# A minibinder against the pyrophosphatase PpaX, one variant at a time

The target is the pyrophosphatase PpaX from a Bacillota bacterium, and the binder is a 94-residue minibinder.

Target sequence: MPGFYPGFADLVKKYKESGGIICVVSHSESPQIIRDYMLNCGLSPDLIFGWELEEEQRKPNPYPILEIMRRFSLENRNILVVDDSKPGLDMARSCNIEFAGAGWSHVIPEIKDYMKANSDHYFPTVDSLERFIFST

Starting binder: MSSEKKDYTAEYLRQLANWNGDYEFRRFLREKGLGDYKIRDVFYSEKYDAIVLIVRKDGEIRKVVITKNDAYDLLIRAIREGEARQNDPRYRRR

Computed backbone of the complex, before any changes:
Amino acid sequence: MPGFYPGFADLVKKYKESGGIICVVSHSESPQIIRDYMLNCGLSPDLIFGWELEEEQRKPNPYPILEIMRRFSLENRNILVVDDSKPGLDMARSCNIEFAGAGWSHVIPEIKDYMKANSDHYFPTVDSLERFIFST
Amino acid sequence: MSSEKKDYTAEYLRQLANWNGDYEFRRFLREKGLGDYKIRDVFYSEKYDAIVLIVRKDGEIRKVVITKNDAYDLLIRAIREGEARQNDPRYRRR
Repeated sequence: MPGFYPGFADLVKKYKESGGIICVVSHSESPQIIRDYMLNCGLSPDLIFGWELEEEQRKPNPYPILEIMRRFSLENRNILVVDDSKPGLDMARSCNIEFAGAGWSHVIPEIKDYMKANSDHYFPTVDSLERFIFST
Repeated sequence: MSSEKKDYTAEYLRQLANWNGDYEFRRFLREKGLGDYKIRDVFYSEKYDAIVLIVRKDGEIRKVVITKNDAYDLLIRAIREGEARQNDPRYRRR
């Protein structure tokens, strides 16, 4: 089963080429995340928090965000969480991180409405996220 | 009564399986008397045309089928809980 929506792999590559930091917080196990990124993008994320985390450390707990901030010496304003799920939204809120709803994966109207209403940004397409990140 | 009949396609059920978090599924299990089981997998099953949880307790592995109606109720509960948190002063956005 393909792991990436159209355009996302190219966005990841472009962001890394620009010097960006990519961290993954996922319900998949870390080796699978590494394989998916290598297969689709030819790179590994800078930091990965997979399913092997303790239950108390997984989304919506802010532990992954706090560790990212510590590891890369980042502040809240330096981080954008992009996620299509409720645990990702709740995680970002719990630590005052800007959240972008990955709307290209939403097909259920109630989920679209909820995520639109509760996200700081809502991107219906990968292209719209790309424009946000790179248009100045 | 015109209740909107949802077409619970594979795509919809896959989204429901993915959008809810571990918390919602564990709460569902607890309410079914399976709170001591750990979730090993969550996925849409074409065979059952439903969301399936693979759960484990010690050496026992079980399949728990979440009906389309239960999956929708899970979604609505998660939304209502999220809305309540927005109105709770302890969860106020900045």

The site combines two target helices, around Lys86-Arg93 and Glu110-Asn118, with nearby loops that include Trp51, Lys59, Pro60 and Ser105-Ile108. In the starting model, binder helix 1 lies along the 105-111 stretch, with Trp19 among Ser85, Lys86, Ile111, Tyr114 and Met115. Helix 2 sits near Glu55 and Lys86, and helix 3 covers Lys86, Glu110, Tyr114 and Asn118.

Every structure and every binding outcome below was inferred by computation; nothing was measured in the lab. Each variant is compared with the running best at that point.

## Y12F/Q15Y

Both substitutions were in binder helix 1. Tyr12 lay against target Val107, Ile108 and Pro109. Gln15 hydrogen-bonded through its side chain to the backbone of Ser105, Val107 and Ile108, and also touched His106 and Ile111.

A note on Y12F/Q15Y: the pair was predicted to weaken affinity for the target, by a wide margin. The running best stayed as it was. The model gave no trustworthy placement, so the new contacts can't be read. One plausible factor is that tyrosine is much bulkier than glutamine, but the two changes weren't separated.

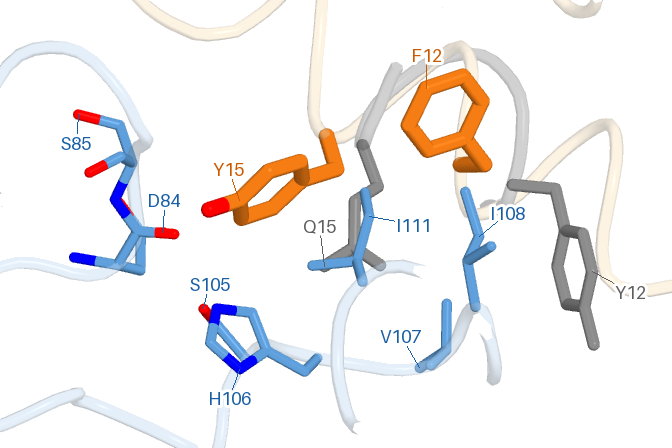
Y12F/Q15Y laid onto the earlier design's pose, with old side chains gray, new ones orange and target residues including Ser105, His106, Val107, Ile108 and Ile111 blue. The close-ups each come from a single predicted structure, whose polar contacts are dashed; a bond that most other predictions lack is treated as absent in the text.

## E11S/A78V/R85Q

Glu11, in helix 1, rested on target Val107. In helix 3, Ala78 sat against Lys86, and Arg85 placed a second positive charge near that same lysine.

Let's talk about E11S/A78V/R85Q: the prediction was that it hurts binding to the target badly, so the running best was kept. Removing the positive charge near Lys86 might have looked helpful on paper, but this variant can't test that alone. With no dependable pose, the contacts don't say which substitution did the harm.

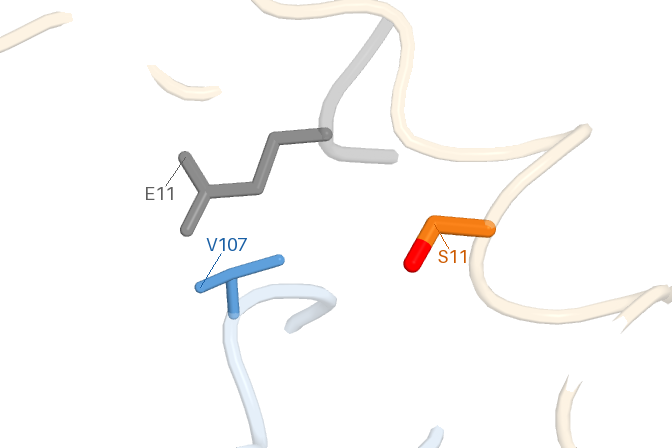
E11S laid onto the earlier design's pose, with target Val107 drawn.

## Y72S/A78I/Q86I

All three positions are in helix 3. Tyr72 hydrogen-bonded to target Glu110, Ala78 touched Lys86, and Gln86 hydrogen-bonded to Asn118.

There was reason to expect, from the prediction, that Y72S/A78I/Q86I makes binding to the target much weaker. The running best did not change. The binder's position was too uncertain to list new contacts. Isoleucine's side chain can't hydrogen-bond to Asn118, which may have contributed, though three changes came together.

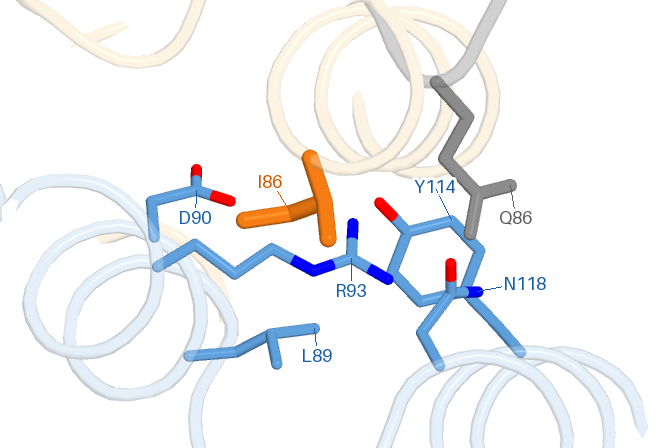
Q86I laid onto the earlier design's pose, with target Leu89, Asp90, Arg93, Tyr114 and Asn118 drawn.

## Q15H/L16V/L75H

Gln15 held the backbone of the 105-108 loop, as described above. Its neighbor Leu16 lay on target Ile108, and Leu75 in helix 3 lay on Ile111.

A note on Q15H/L16V/L75H: it was predicted to weaken affinity for the target severely, and it was not carried forward. Again the model was unsure where the binder sits. L75H puts a polar ring where a greasy side chain had met Ile111, a likely but unisolated cost.

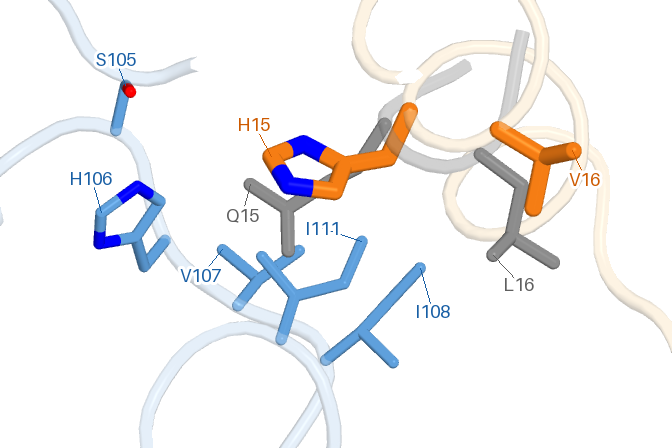
Q15H and L16V near target Ser105, His106, Val107, Ile108 and Ile111.

## Q15N/E24Q

Gln15 was changed to its shorter relative. Glu24, in helix 2, had formed a salt bridge with target Lys86, and glutamine carries no charge.

Let's talk about Q15N/E24Q: it was predicted to hurt binding to the target, plainly though less drastically than the variants above. The running best stood. No reliable pose came out, so the inference rests on chemistry alone: a shorter reach at 15, a lost charge at 24, or both.

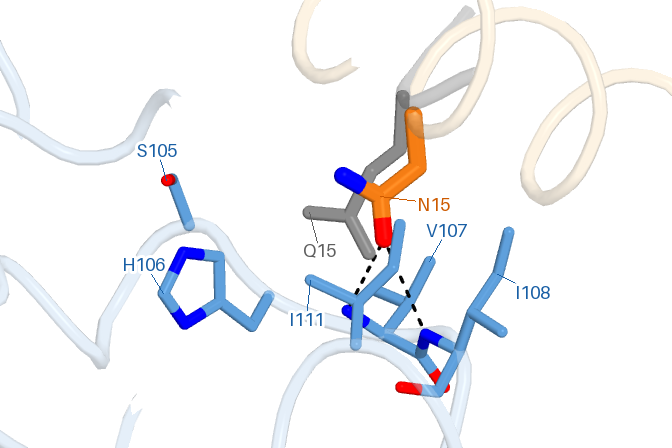
Q15N near target Ser105, His106, Val107, Ile108 and Ile111.

## R14I/Q15Y

Arg14, in helix 1, had no steady contact with the target. Gln15 still made its backbone hydrogen bonds to the loop.

There was reason to expect that R14I/Q15Y makes binding to the target far weaker, as modelled, and the running best was retained. The pose was again unreliable. Tyrosine at 15 had now appeared in two poorly predicted variants with different partners, which fits a poor match in size there without proving it.

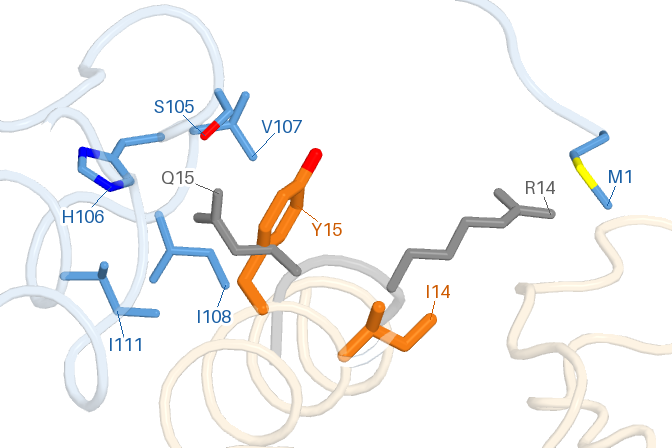
R14I and Q15Y, with target residues including Ser105, His106, Val107, Ile108 and Ile111 drawn.

## I76M/Q86Y/D88N

Ile76, in helix 3, and Asp88, in the loop after it, made no steady target contact. Gln86 hydrogen-bonded to target Asn118.

A note on I76M/Q86Y/D88N: it was predicted to improve affinity for the target, and it became the running best. Met76 grazed Glu110, and the binder's unchanged Glu83 now lay on Tyr114. Tyr86 made no steady contact in this model and Asn88 made none either, so the contacts only partly explain the gain.

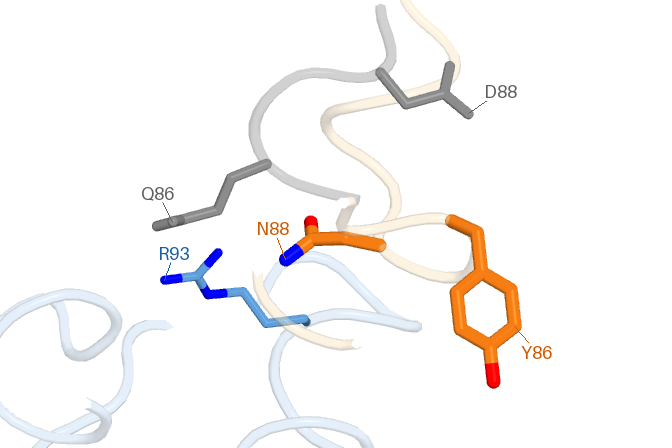
Q86Y and D88N, with the old binder laid onto the new pose and target Arg93 drawn.

## W19Y/K38N/R85L

Trp19, in helix 1, was the broadest contact: Ser85, Lys86, Ile111, Tyr114 and Met115, plus hydrogen bonds to the backbone of Asp84 and Lys86. Lys38, in strand 1, formed a salt bridge with target Glu55. Arg85 had no steady contact in this running best.

Let's talk about W19Y/K38N/R85L: it was predicted to hurt binding to the target badly, leaving the running best in place. The modelled pose couldn't be trusted. Tyrosine is smaller than tryptophan and asparagine has no charge to pair with Glu55; either loss could matter.

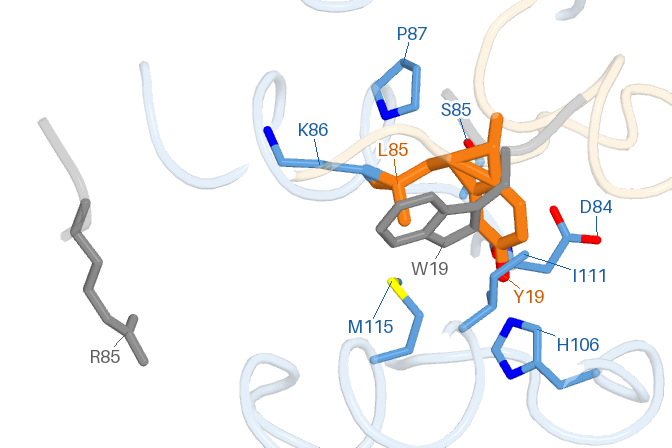
W19Y and R85L near target residues including Asp84, Ser85, Lys86, Ile111 and Met115.

## Q15E/N20F

Gln15 still hydrogen-bonded to the 105-108 backbone. Asn20, in the loop after helix 1, only brushed target Pro87.

There was reason to expect that Q15E/N20F makes binding to the target stronger, by prediction, and it became the running best. Glu15 kept its side-chain hydrogen bonds to the backbone of Val107 and Ile108 but lost the one to Ser105. Phe20 still only skimmed Pro87. Elsewhere, Asn18 gained a hydrogen bond to Asp84 and Tyr23 reached Pro60 and Asp90, while Glu11 and Tyr12 lost touch with Val107. These mixed changes don't show which substitution helped.

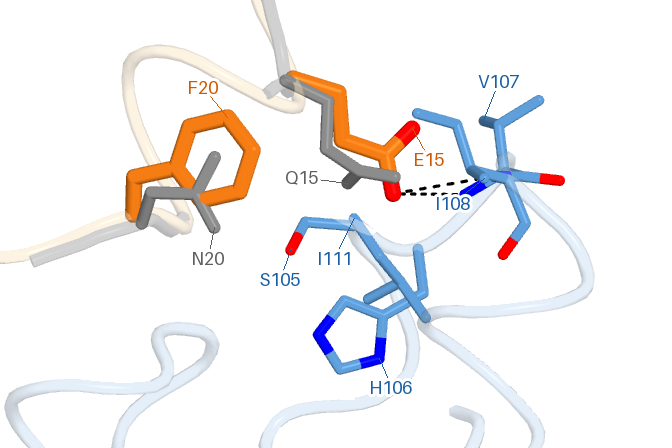
Q15E and N20F, with target Ser105, His106, Val107, Ile108 and Ile111 drawn.

## Y12E/D22P/N87Q

Tyr12 now touched only target Ile108. Asp22, in helix 2, sat close to target Glu55, negative beside negative. Asn87, in helix 3, had no steady contact.

A note on Y12E/D22P/N87Q: it was predicted to improve affinity for the target, and it became the running best. Glu12 stayed on Ile108, Pro22 lay against Pro60, and Gln87 remained free. Glu11 regained Val107 and Leu75 regained Ile111, though Tyr23 lost Pro60 and Asp90. Relief of the Glu55 clash in charge is a reasonable inference, but not an isolated one.

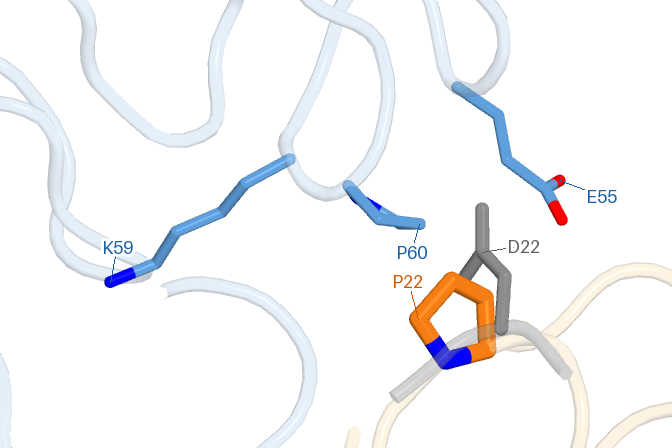
D22P near target Glu55, Lys59 and Pro60.

## E11N/L16D/R94M

Glu11 rested on target Val107 and Leu16 on Ile108. Arg94, at the binder's C-terminus, touched nothing steadily.

Let's talk about E11N/L16D/R94M: it was predicted to hurt binding to the target greatly, so the running best remained. Asp16 hydrogen-bonded to the backbone of Val107 and Ile108, but the whole pose shifted and Glu15 lost its own bonds there. Asn11 made no steady contact, and Met94 just reached Asn96. Placing a charge where leucine had met Ile108 probably came at Glu15's expense.

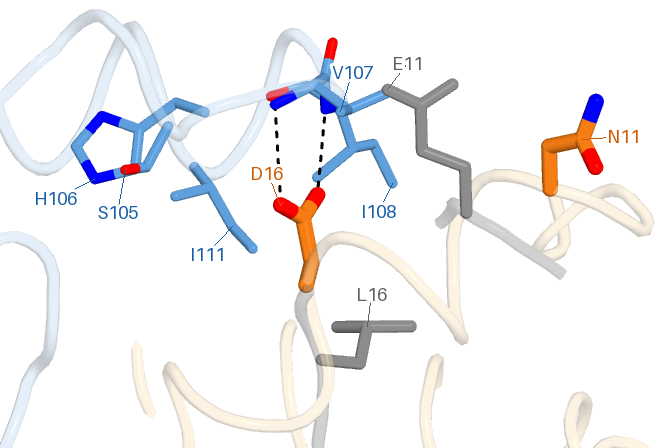
E11N and L16D near target Ser105, His106, Val107, Ile108 and Ile111.

## F20Y/A78W

Phe20 only grazed target Pro87. Ala78, in helix 3, sat snugly against Lys86.

There was reason to expect that F20Y/A78W makes binding to the target much weaker, on the model's account, and the running best was kept. Yet Trp78 touched both Lys86 and Tyr114, and Tyr20 did no more than Phe20. The contacts don't explain the drop; crowding by the far larger tryptophan is one possibility.

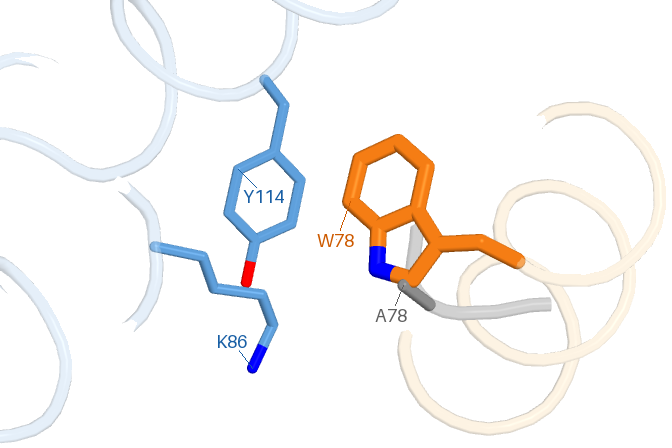
A78W near target Lys86 and Tyr114.

## L34Y/R40K/V52L

Leu34, in a loop, and Val52, in strand 2, had no steady target contact. Arg40, in strand 1, lightly touched Trp51.

A note on L34Y/R40K/V52L: it was predicted to leave affinity for the target about as it was, so the running best was unchanged. Lys40 formed a hydrogen bond from its own backbone to Trp51, while Tyr34 and Leu52 stayed clear. These positions lie at or beyond the edge of the interface, which probably explains the small effect.

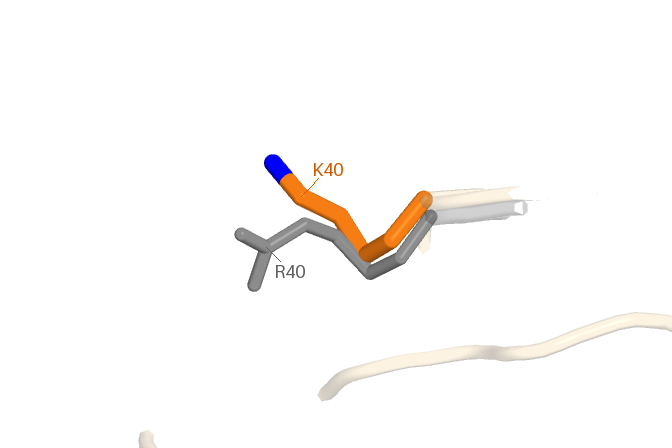
R40K, with no target residue close enough to be drawn.

## F20L/I79V/Y86Q

Phe20 skimmed target Pro87. Ile79 lay on Glu110 and Tyr114. Tyr86, now engaged, hydrogen-bonded to Asp90 and touched Arg93 and Asn118.

Let's talk about F20L/I79V/Y86Q: the prediction was that it doesn't change binding to the target appreciably, and the running best stayed. Leu20 still skimmed Pro87, the smaller Val79 made weaker contact, and Gln86 hydrogen-bonded to the backbone of Ala117. Pro22 gained Pro87, while Leu75 traded Ile111 for Glu110. Gains and losses may have offset each other.

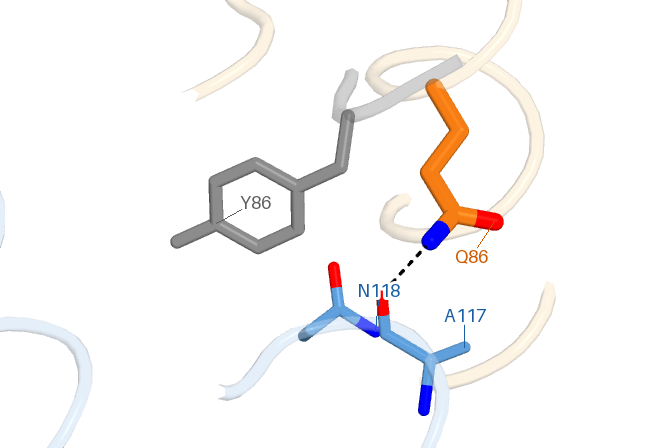
Y86Q, with the old binder laid onto the new pose and target Ala117 and Asn118 drawn.

## I39L/E83Y/R94S

Ile39, in strand 1, and Arg94 had no steady contact. Glu83, in helix 3, lightly touched target Tyr114.

There was reason to expect that I39L/E83Y/R94S makes binding to the target neither appreciably stronger nor weaker, as computed. The running best held. Tyr83 lay on Tyr114 and hydrogen-bonded to its backbone, and Tyr86 reached Leu89; Leu39 and Ser94 stayed free. The added contacts brought no clear predicted benefit.

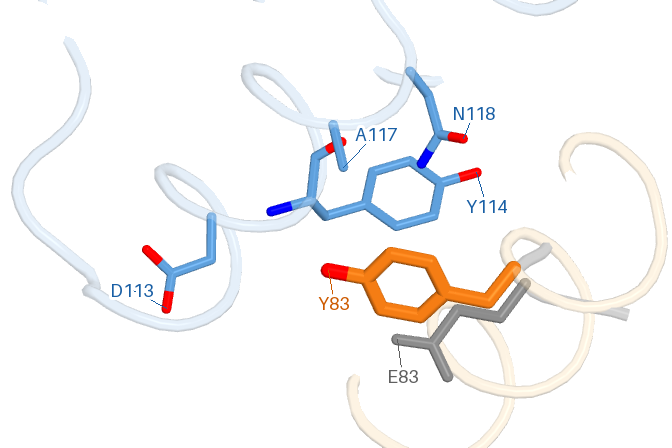
E83Y near target Asp113, Tyr114, Ala117 and Asn118.

## E15Q/R40K/E83N

Glu15 held the backbone of target Val107 and Ile108. Arg40 brushed Trp51, and Glu83 brushed Tyr114.

A note on E15Q/R40K/E83N: it was predicted to leave affinity for the target about as it was, and it was not carried forward. Gln15 regained the hydrogen bond to the Ser105 backbone, Lys40 made its backbone bond to Trp51, and Asn83 touched Tyr114 and hydrogen-bonded to Asn118. Glutamine and glutamate are similar in length and both can hydrogen-bond, which likely makes them near-equivalents here.

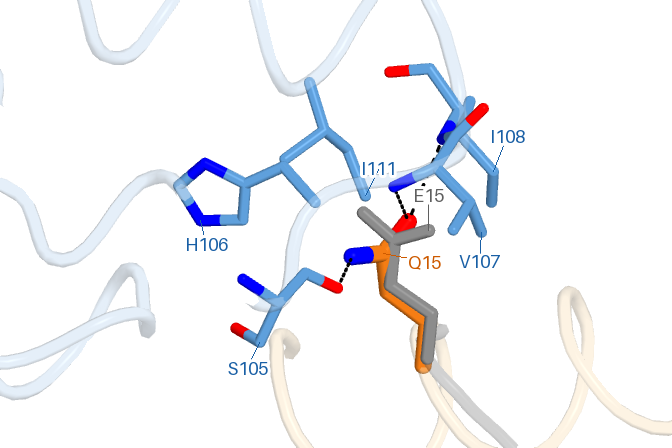
E15Q near target Ser105, His106, Val107, Ile108 and Ile111.

## A50G/E83N

Ala50, in strand 2, had no steady target contact. Glu83 still only brushed Tyr114.

Let's talk about A50G/E83N: it was predicted not to change binding to the target noticeably, so the running best stood. Gly50 remained clear of the target. Asn83 again met Tyr114 and Asn118, and Gln87 hydrogen-bonded to Asn118 and the Ala117 backbone. As with E83Y, more contacts at this edge did not translate into a clear predicted gain.

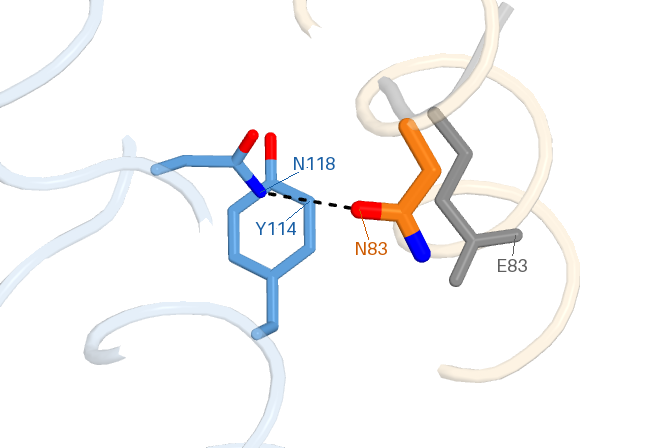
E83N near target Tyr114 and Asn118.

## E12I/L16F/E24R

Glu12 and Leu16 both lay on target Ile108. Glu24 formed its salt bridge with Lys86.

There was reason to expect that E12I/L16F/E24R makes binding to the target far weaker, according to the prediction, and the running best was retained. Ile12 stayed on Ile108, but Phe16 only grazed it. Arg24 sat near Lys86, positive beside positive, though it also paired with Asp90. Glu11 lost Val107 and Pro22 lost Pro60. The charge reversal at 24 is a likely contributor, not a proven one.

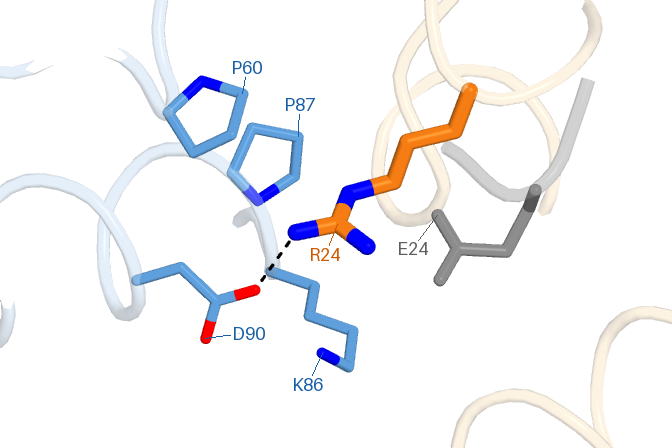
E24R near target Pro60, Lys86, Pro87 and Asp90.

## Where the design ended up

The overall best was Y12E/D22P/N87Q, which also carries I76M/Q86Y/D88N and Q15E/N20F. It was predicted to bind far better than the starting design, with a confidently modelled interface.

Final binder: MSSEKKDYTAEELRELANWFGPYEFRRFLREKGLGDYKIRDVFYSEKYDAIVLIVRKDGEIRKVVITKNDAYDLLMRAIREGEARYQNPRYRRR

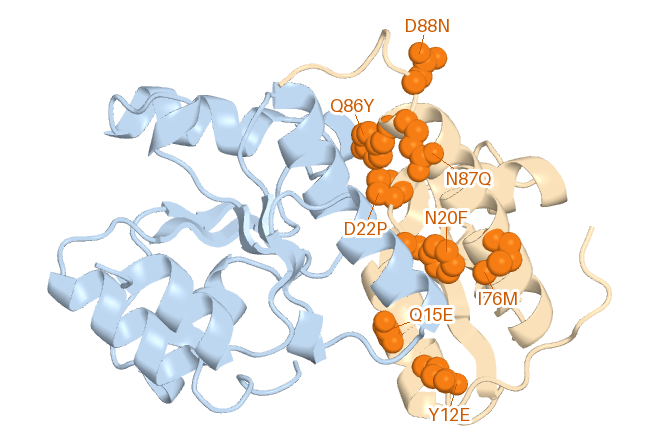
The whole final complex, with the target pale blue, the binder pale orange and the side chains that differ from the start shown as orange spheres.

## What this target wants from a binder

The predictions favor a helix 1 that serves the 105-111 stretch with both polar and greasy side chains. At binder position 15, use glutamate or glutamine to hydrogen-bond to the loop's backbone; variants with asparagine, histidine or tyrosine there all fared worse, always alongside other changes. Keep leucine at 16 against Ile108: valine, aspartate and phenylalanine all appeared in much weaker variants. Keep tryptophan at 19, whose broad contact spans Lys86, Ile111 and Tyr114. Glutamate at 12 sits in the best design, but its own share of the gain is unknown.

Around Lys86, the predictions favor a negative charge at 24 and a small alanine at 78. Neutral or positive replacements at 24, and larger ones at 78, came only in weaker variants. Near Glu55, avoid another negative charge; proline at 22, resting on Pro60, is the modelled alternative.

On helix 3, leucine at 75 suits Ile111, and a greasy side chain at 79 suits the Glu110-Tyr114 patch, with valine seemingly tolerated. Position 86 accepts tyrosine or glutamine, whereas isoleucine appeared only in a much weaker variant. Position 83 looks forgiving. Above all, a longer list of contacts did not guarantee a better prediction, so protect the central fit before decorating the edges.